Client: The target is an ANTAR domain-containing protein from Actinomycetospora: MTMNDDDRPFDPRVHQAEGMLTARYGVPITEAAVMLRAWAARGDVTVPEMAAQVVGTLVVRRGNGHGGR

The starting nanobody, numbered sequentially along its chain, is: EVQLLESGGGLVQAGDSLRLSCAASGRTSDLFSMGWFRQAPGKEREFVAAILVELNITYYADSVKGRFTISRDNAKNTVYLQMNSLKPEDTAIYYCAAISRITSDGGTYPSDYNYWGQGTQVTVSS

Backbone model:
Amino acid sequence: MTMNDDDRPFDPRVHQAEGMLTARYGVPITEAAVMLRAWAARGDVTVPEMAAQVVGTLVVRRGNGHGGR
Amino acid sequence: EVQLLESGGGLVQAGDSLRLSCAASGRTSDLFSMGWFRQAPGKEREFVAAILVELNITYYADSVKGRFTISRDNAKNTVYLQMNSLKPEDTAIYYCAAISRITSDGGTYPSDYNYWGQGTQVTVSS
């Protein structure tokens, strides 16, 4: 595992969510990590719980090609 | 820009339910968050609930958790606030609001919101 401790690397959905936010919204990965944590805190859920919501929602939307081309 | 139109307010009895709707029109593809605020006479406008529309992530004020549910109909660009077990202290003007830019917060302060509806009155009699 080569991830730094800012991203809680032991939960793969956290990294997946951060990457999906970067691709969908065009923000750097470090800013996606900050956003994910802020949303989790505001929503009174854990960071992994928030990551699961992001992954589930953005997979369904099929973000075809924005940021990935 | 984005226009917001609330509907569904009215006079109800304590314990009743009421459903508010907020229809968004205009450049709605840019919306990041939609939410509800309320303002009772002589009080500051307070956060009720919000949804990060694309992400379908919801937030609630502690005073309404378990009683109110925010949801969205993507096909209609409409957000709903289902209000159950209403109490006289829920009496207020309810405002729909929206944010059009991704932000690091989910938008629980009125100053976070770019667009506002005109408000719909909810009155809960005891």
């Amino acid at each position: 595992m080569t991830m730094n401790d800012d991203d809680r690397p032991f939960d793969p959905r956290v990294h997946q969510a951060e990457g999906m936010l970067t691709a969908r919204y065009g923000v750097p990965i470090t800013e996606a990590a900050v956003m994910l944590r802020a949303w989790a805190a505001r929503g009174d859920v854990t960071v992994p719980e928030m990551a699961a919501q992001v992954v589930g929602t953005l997979v369904v939307r099929r973000g075809n090609g924005h940021g990935g081309r | 820009e984005v226009q917001l139109l609330e509907s569904g307010g009215g006079l109800v009895q304590a314990g009743d339910s009421l459903r508010l709707s907020c229809a968004a029109s205009g450049r709605t593809s840019d919306l990041f968050s939609m939410g509800w605020f309320r303002q009772a006479p002589g009080k500051e406008r307070e956060f009720v609930a919000a949804i990060l529309v694309e992400l379908n992530i919801t937030y609630y004020a502690d005073s309404v958790k378990g009683r109110f549910t925010i949801s969205r109909d993507n096909a209609k660009n409409t957000v709903y606030l289902q209000m159950n077990s209403l109490k006289p202290e829920d009496t207020a003007i309810y405002y729909c609001a929206a944010i059009s830019r991704i932000t690091s917060d989910g938008g629980t302060y009125p100053s976070d919101y770019n667009y506002w509806g005109q408000g719909t009155q909810v009155t809960v009699s005891s």

Where does it sit?

Consultant: On a mostly helical surface, with CDR1, CDR2 and CDR3 converging on the target's W39. Nearby are the target's nonpolar M35, M50 and L58, aromatic Y25, and charged R24 and R42. All structures and outcomes here are computed, with no experimental test behind them.

Client: Every mutation is on the nanobody. The first step is L55I+I102S+T108S. L55 in CDR2 packs against target W39 and L58; in CDR3, I102 meets Y25, M35 and W39, and T108 meets R42. What happens?

Consultant: It underperforms the starting design in silico, and no reliable pose emerges. Reshaping one hydrophobic contact while shrinking two side chains probably loosens the fit, though the effects can't be separated.

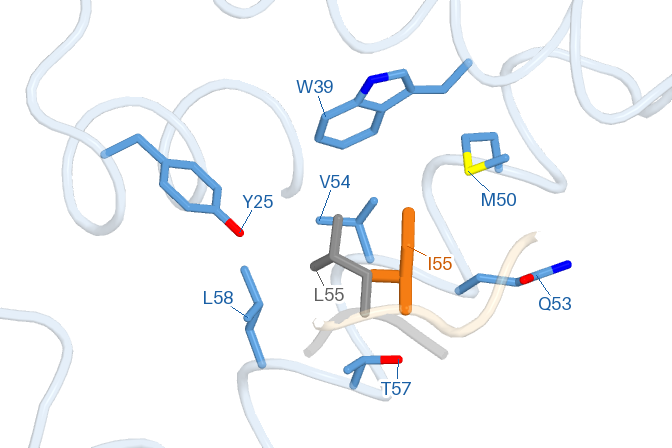
L55I near target W39 and L58, with the old side chain gray, the new one orange and target residues blue. Each close-up shows one of several predicted models, with close polar atoms joined by dashes; the text counts only contacts that most of the models share.

Client: What about I102L alone, at that contact with target Y25, M35 and W39?

Consultant: It comes out level in silico, so the start remains the running best. Leucine keeps all three partners and adds target V27, while a little packing is lost elsewhere. Either hydrophobic shape seems acceptable here.

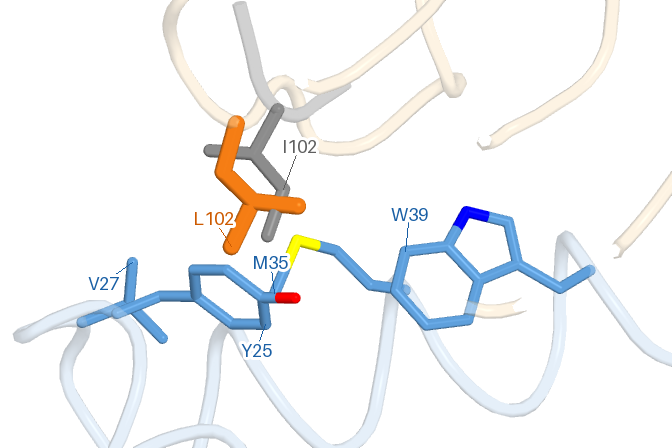
I102L among target Y25, V27, M35 and W39.

Client: And L55N, replacing the leucine against target W39 and L58?

Consultant: The variant underperforms in silico and has no dependable placement. Asparagine is similar in size but polar, which suggests this patch needs a nonpolar partner.

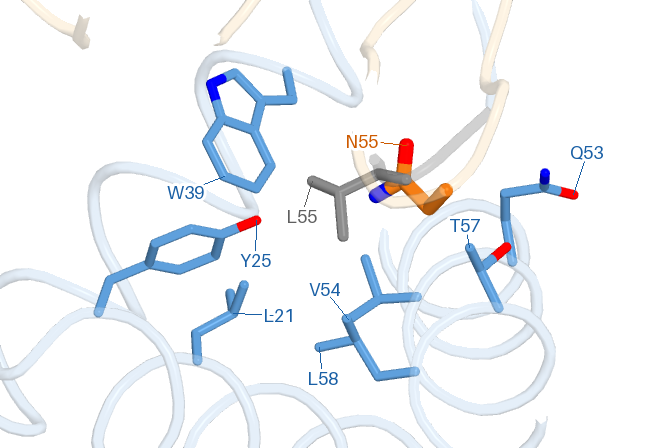
L55N near target W39 and L58, with the variant laid onto the earlier design's pose.

Client: Next is L52D+G106T+G107A. L52 in CDR2 rests on target W39; in CDR3, both glycines graze R42, and G106 also grazes W39.

Consultant: In silico, this underperforms, with the pose left uncertain. A charge against tryptophan could be costly, as could losing the glycines' backbone freedom.

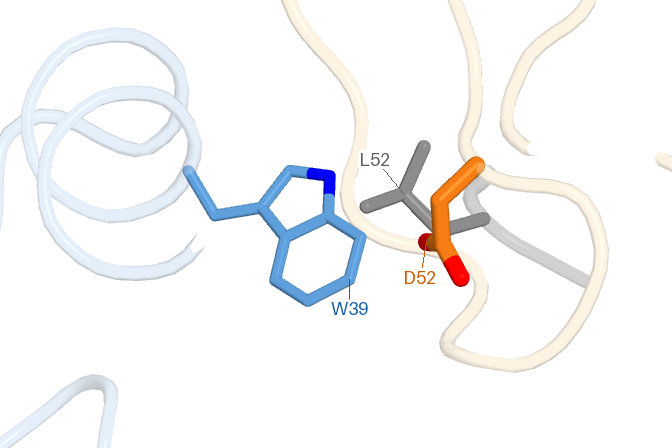
L52D beside target W39.

Client: How does S104P fare? That CDR3 serine only brushes target M35, A38 and W39.

Consultant: It outperforms the start by a wide margin in silico and becomes the running best. P104 makes a backbone hydrogen bond to target W39, and the nanobody's G107 gains one to R42, although T108 packs less. Proline restricts the backbone, so it plausibly holds the loop in a shape suited to this helix.

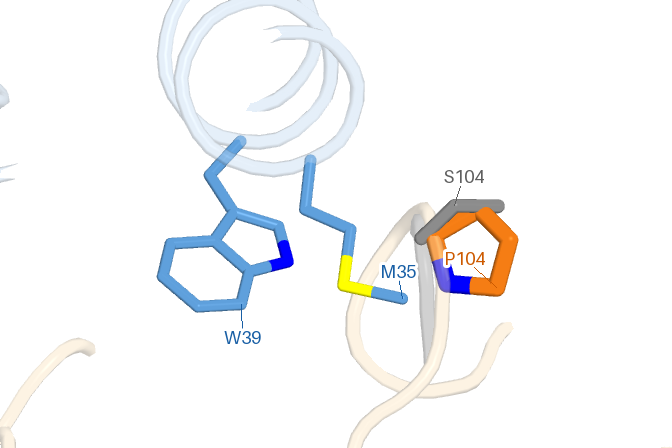
S104P beside target M35 and W39.

Client: On that design, consider L52S+D105Q+G106Y. L52 lies on target W39, D105 has a backbone hydrogen bond to R42, and G106 skims both.

Consultant: The combination underperforms in silico. Y106 packs against target M35, A38, W39 and R42, but S52 has no stable contact, Q105 loses the bond, and CDR2 gives up its hold on target Q53. The tyrosine's added contacts apparently can't offset those losses.

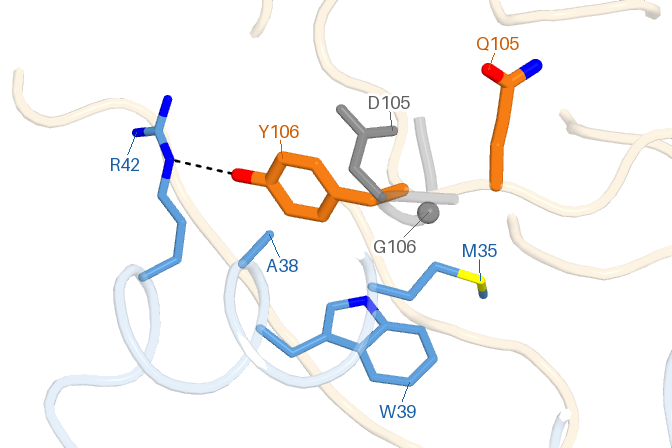
G106Y and D105Q near target M35, A38, W39 and R42, with the old binder laid onto the new pose.

Client: What of S29Y+T103P? S29 in CDR1 hardly reaches target R24, and T103 makes a backbone hydrogen bond to W39.

Consultant: It underperforms badly in silico, yielding no trustworthy pose. Proline at 103 removes a backbone NH and may distort the loop, though the bulky tyrosine could also be responsible.

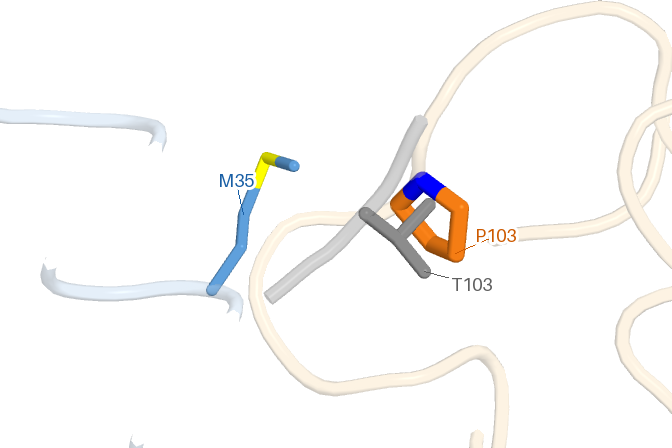
T103P beside target M35.

Client: Now D30S+N56L+Y59F. D30 in CDR1 has no stable contact. In CDR2, N56 has a backbone hydrogen bond to target Q53, while Y59 bonds to W39's backbone and packs on R42 and G43.

Consultant: This outperforms the running best in silico and takes its place. F59 packs against target W39, R42 and G43, L56 only grazes Q53, and S30 stays out of contact. The nanobody's I57 also reaches W39, and its K65 forms a salt bridge with target D44, though several other contacts fade. A purely nonpolar ring may settle better here, but this step doesn't isolate it.

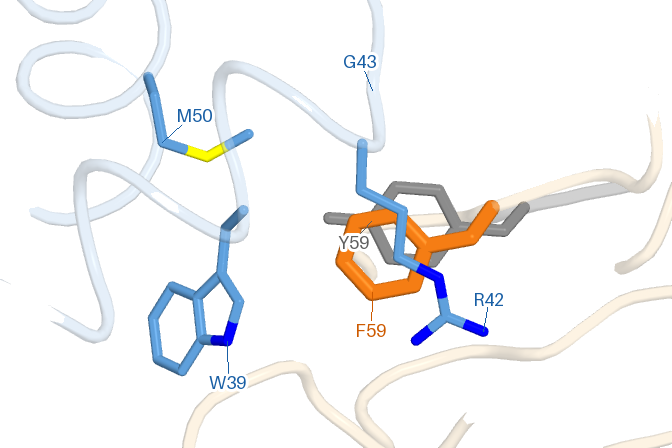
Y59F among target W39, R42, G43 and M50.

Client: Then F59T+G107A, changing that ring on target W39, R42 and G43, and the glycine whose backbone bonds to R42?

Consultant: The pair underperforms heavily in silico. T59 retains only target R42, A107 loses contact, and P104's bond to W39 disappears. Threonine is probably too small to cover the ring's surface, and alanine may disturb the loop.

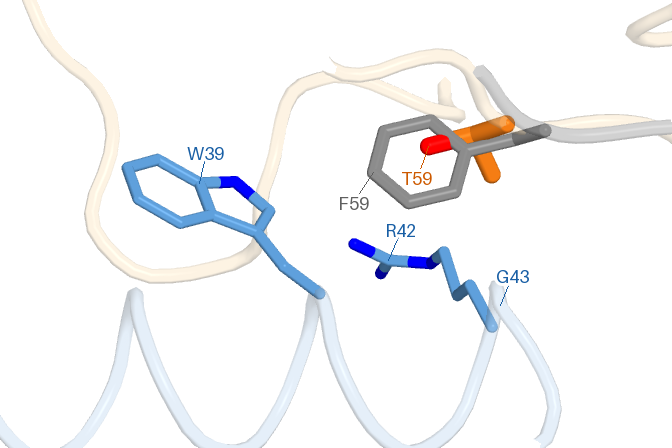
F59T beside target W39, R42 and G43.

Client: How about L55S+L56S? L55 packs on target W39, T57 and L58, while L56 just brushes Q53.

Consultant: In silico, it underperforms by a long way. S55 keeps only target L58, S56 has no steady partner, and the nanobody's E54 loses its hydrogen bond to target Y25. Given L55N, the lost hydrophobic bulk at 55 is the likelier cause.

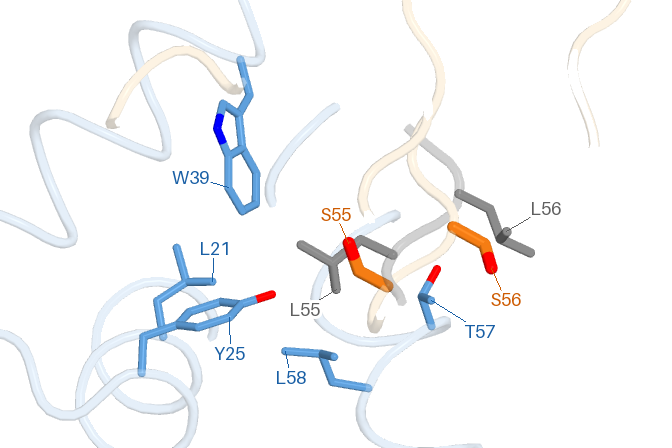
L55S and L56S near target Y25, W39, T57 and L58.

Client: Take F59A+G106P+G107S. F59 covers target W39, R42 and G43, G106 lightly touches W39 and R42, and G107's backbone bonds to R42.

Consultant: That underperforms severely in silico, and the nanobody has no convincing placement. Removing the ring while constraining both glycine positions may undermine CDR2 and CDR3 together.

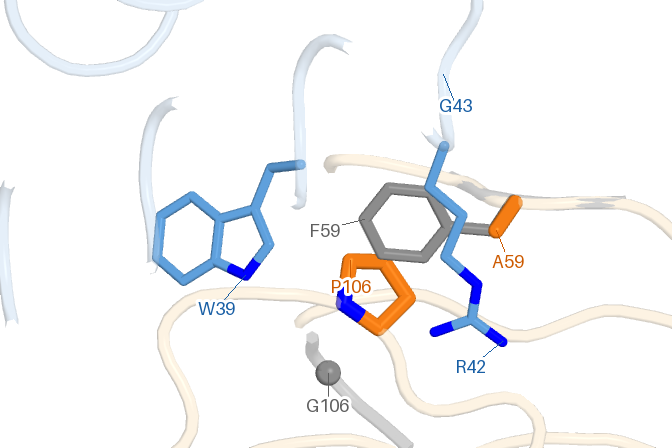
F59A and G106P near target W39, R42 and G43, with the variant laid onto the earlier design's pose.

Client: What does I99T+T108I do? Both are in CDR3, where I99 has no lasting target contact and T108 now only skims R42.

Consultant: It outperforms the running best in silico and is carried forward. I108 packs against target R42, while T99 stays out of contact. Backbone bonds return from L55 to target Q53 and from T103 to W39, though G107's is lost. Arginine's hydrocarbon stem can suit isoleucine, but an indirect contribution from T99 is also possible.

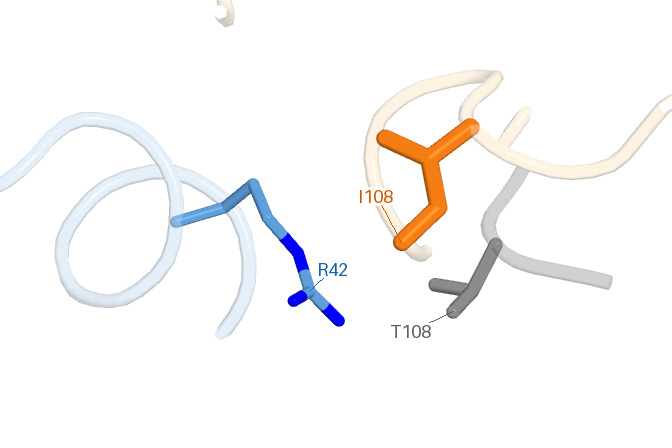
T108I beside target R42.

Client: Next comes E54D+L55Q. E54 in CDR2 makes a salt bridge with target R24, bonds to Y25, and packs on R24 and L58. L55 meets target W39, V54 and L58, with a backbone bond to Q53.

Consultant: The result underperforms sharply in silico. D54 keeps both polar links but loses its packing. Q55 bonds to target Y25 and still meets W39, yet leaves V54, L58 and Q53. A new hydrogen bond seems poor compensation for the hydrophobic contact lost.

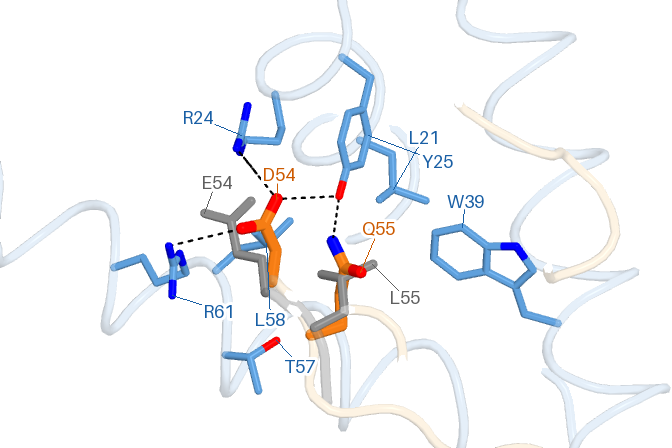
L55Q and E54D near target R24, Y25, W39 and L58.

Client: And F32Y+L56T+F59V? F32 in CDR1 lies against target Y25 and W39, L56 grazes Q53, and F59 spans W39, R42 and G43.

Consultant: It underperforms by a large margin in silico. T56 gains a backbone bond to target Q53, but Y32 loses W39, V59 loses G43, and T103 and D105 drop their backbone bonds. Altering two rings around the tryptophan probably unsettles the center of the interface.

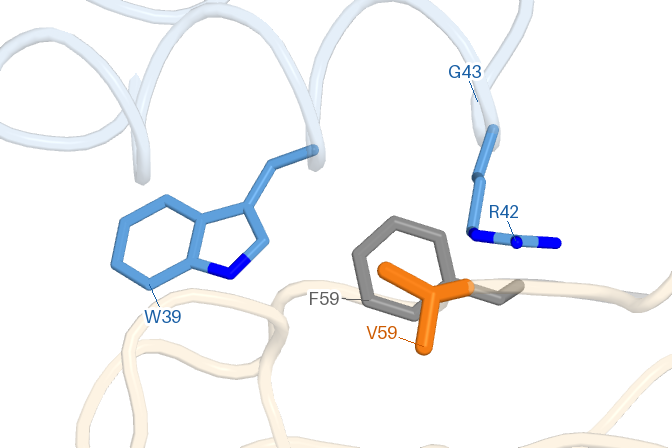
F59V beside target W39, R42 and G43.

Client: What about P104S+Y109H? P104 has its backbone bond to target W39, and Y109 in CDR3 only brushes R42.

Consultant: This one underperforms in silico. S104 packs on target M35, but both it and T103 lack the bonds to W39, and H109 makes no stable contact. That fits the idea of proline organizing the loop, though histidine may contribute.

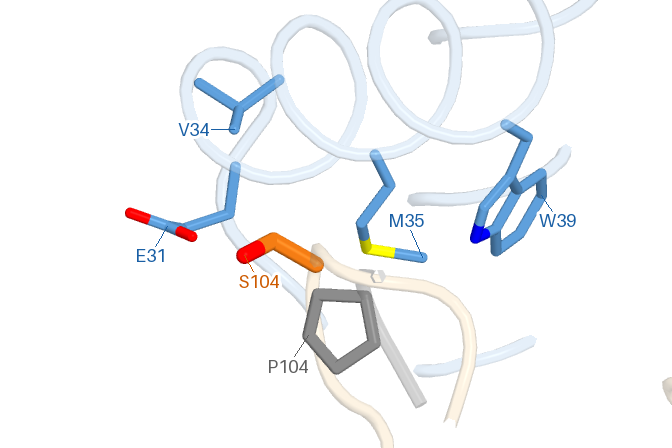
P104S near target M35 and W39.

Client: Suppose we make F59Y alone, adding a hydroxyl to the ring on target W39, R42 and G43.

Consultant: It underperforms markedly in silico. Y59 hydrogen bonds to target W39 and still packs on W39 and R42, but leaves G43, while T103 and P104 lose their backbone bonds to W39. The hydroxyl may shift how the nanobody sits, at CDR3's expense. Here the preference for phenylalanine is isolated.

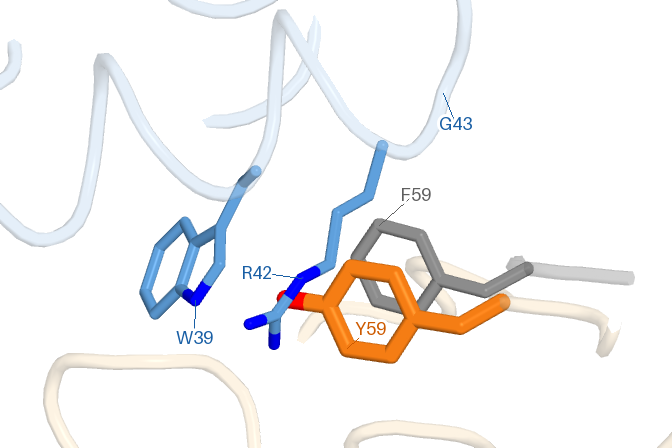
F59Y beside target W39, R42 and G43.

Client: And L56A, at the leucine that scarcely touches target Q53?

Consultant: In silico it is essentially a tie, so the running best stands. A56 gains a backbone bond to target Q53 as L55 loses one. The leucine side chain at 56 appears dispensable.

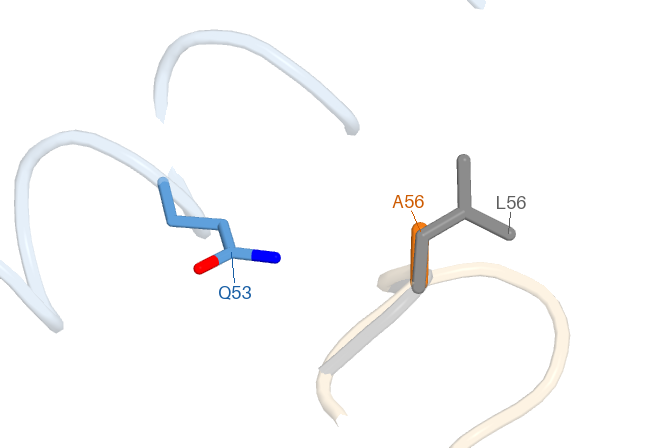
L56A beside target Q53.

Client: Which design is best overall?

Consultant: The one carrying D30S+N56L+Y59F+I99T+S104P+T108I. It far outperforms the start in silico, with a confidently predicted interface. Its sequence is: EVQLLESGGGLVQAGDSLRLSCAASGRTSSLFSMGWFRQAPGKEREFVAAILVELLITFYADSVKGRFTISRDNAKNTVYLQMNSLKPEDTAIYYCAATSRITPDGGIYPSDYNYWGQGTQVTVSS

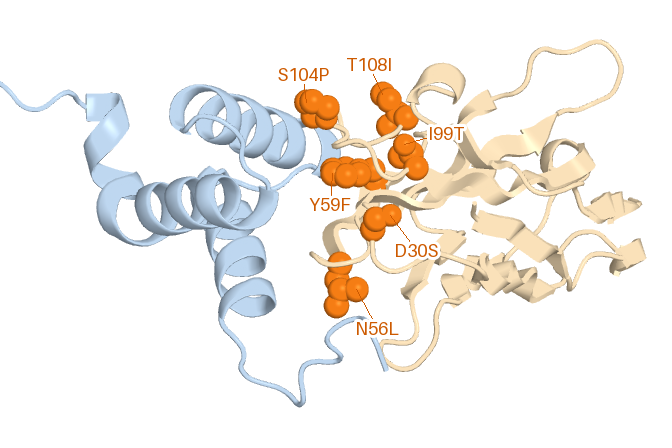
The whole final complex, with the target pale blue, the nanobody pale orange and side chains that differ from the start as orange spheres.

Client: So what does this target want from a binder?

Consultant: The predictions favor a nonpolar enclosure around target W39, built from the nanobody's F32, L52, L55, I57 and F59. The clearest preferences are leucine at 55, reaching target V54 and L58, phenylalanine at 59, and proline at 104, where CDR3 makes backbone bonds to the target.

Around that core, they favor isoleucine or leucine at 102 against target Y25 and M35. With less certainty, they support glutamate at 54 for target R24 and Y25, and isoleucine at 108 along R42. Position 56 accepts leucine or alanine.

They disfavor polar residues at 55 and a hydroxyl on the ring at 59. Smaller residues at 59, polar ones at 52, proline at 103 and replacements for G106 or G107 also look risky, though those appear only in combinations. An extra hydrogen bond is not expected to help if it costs the packing or backbone contacts around target W39.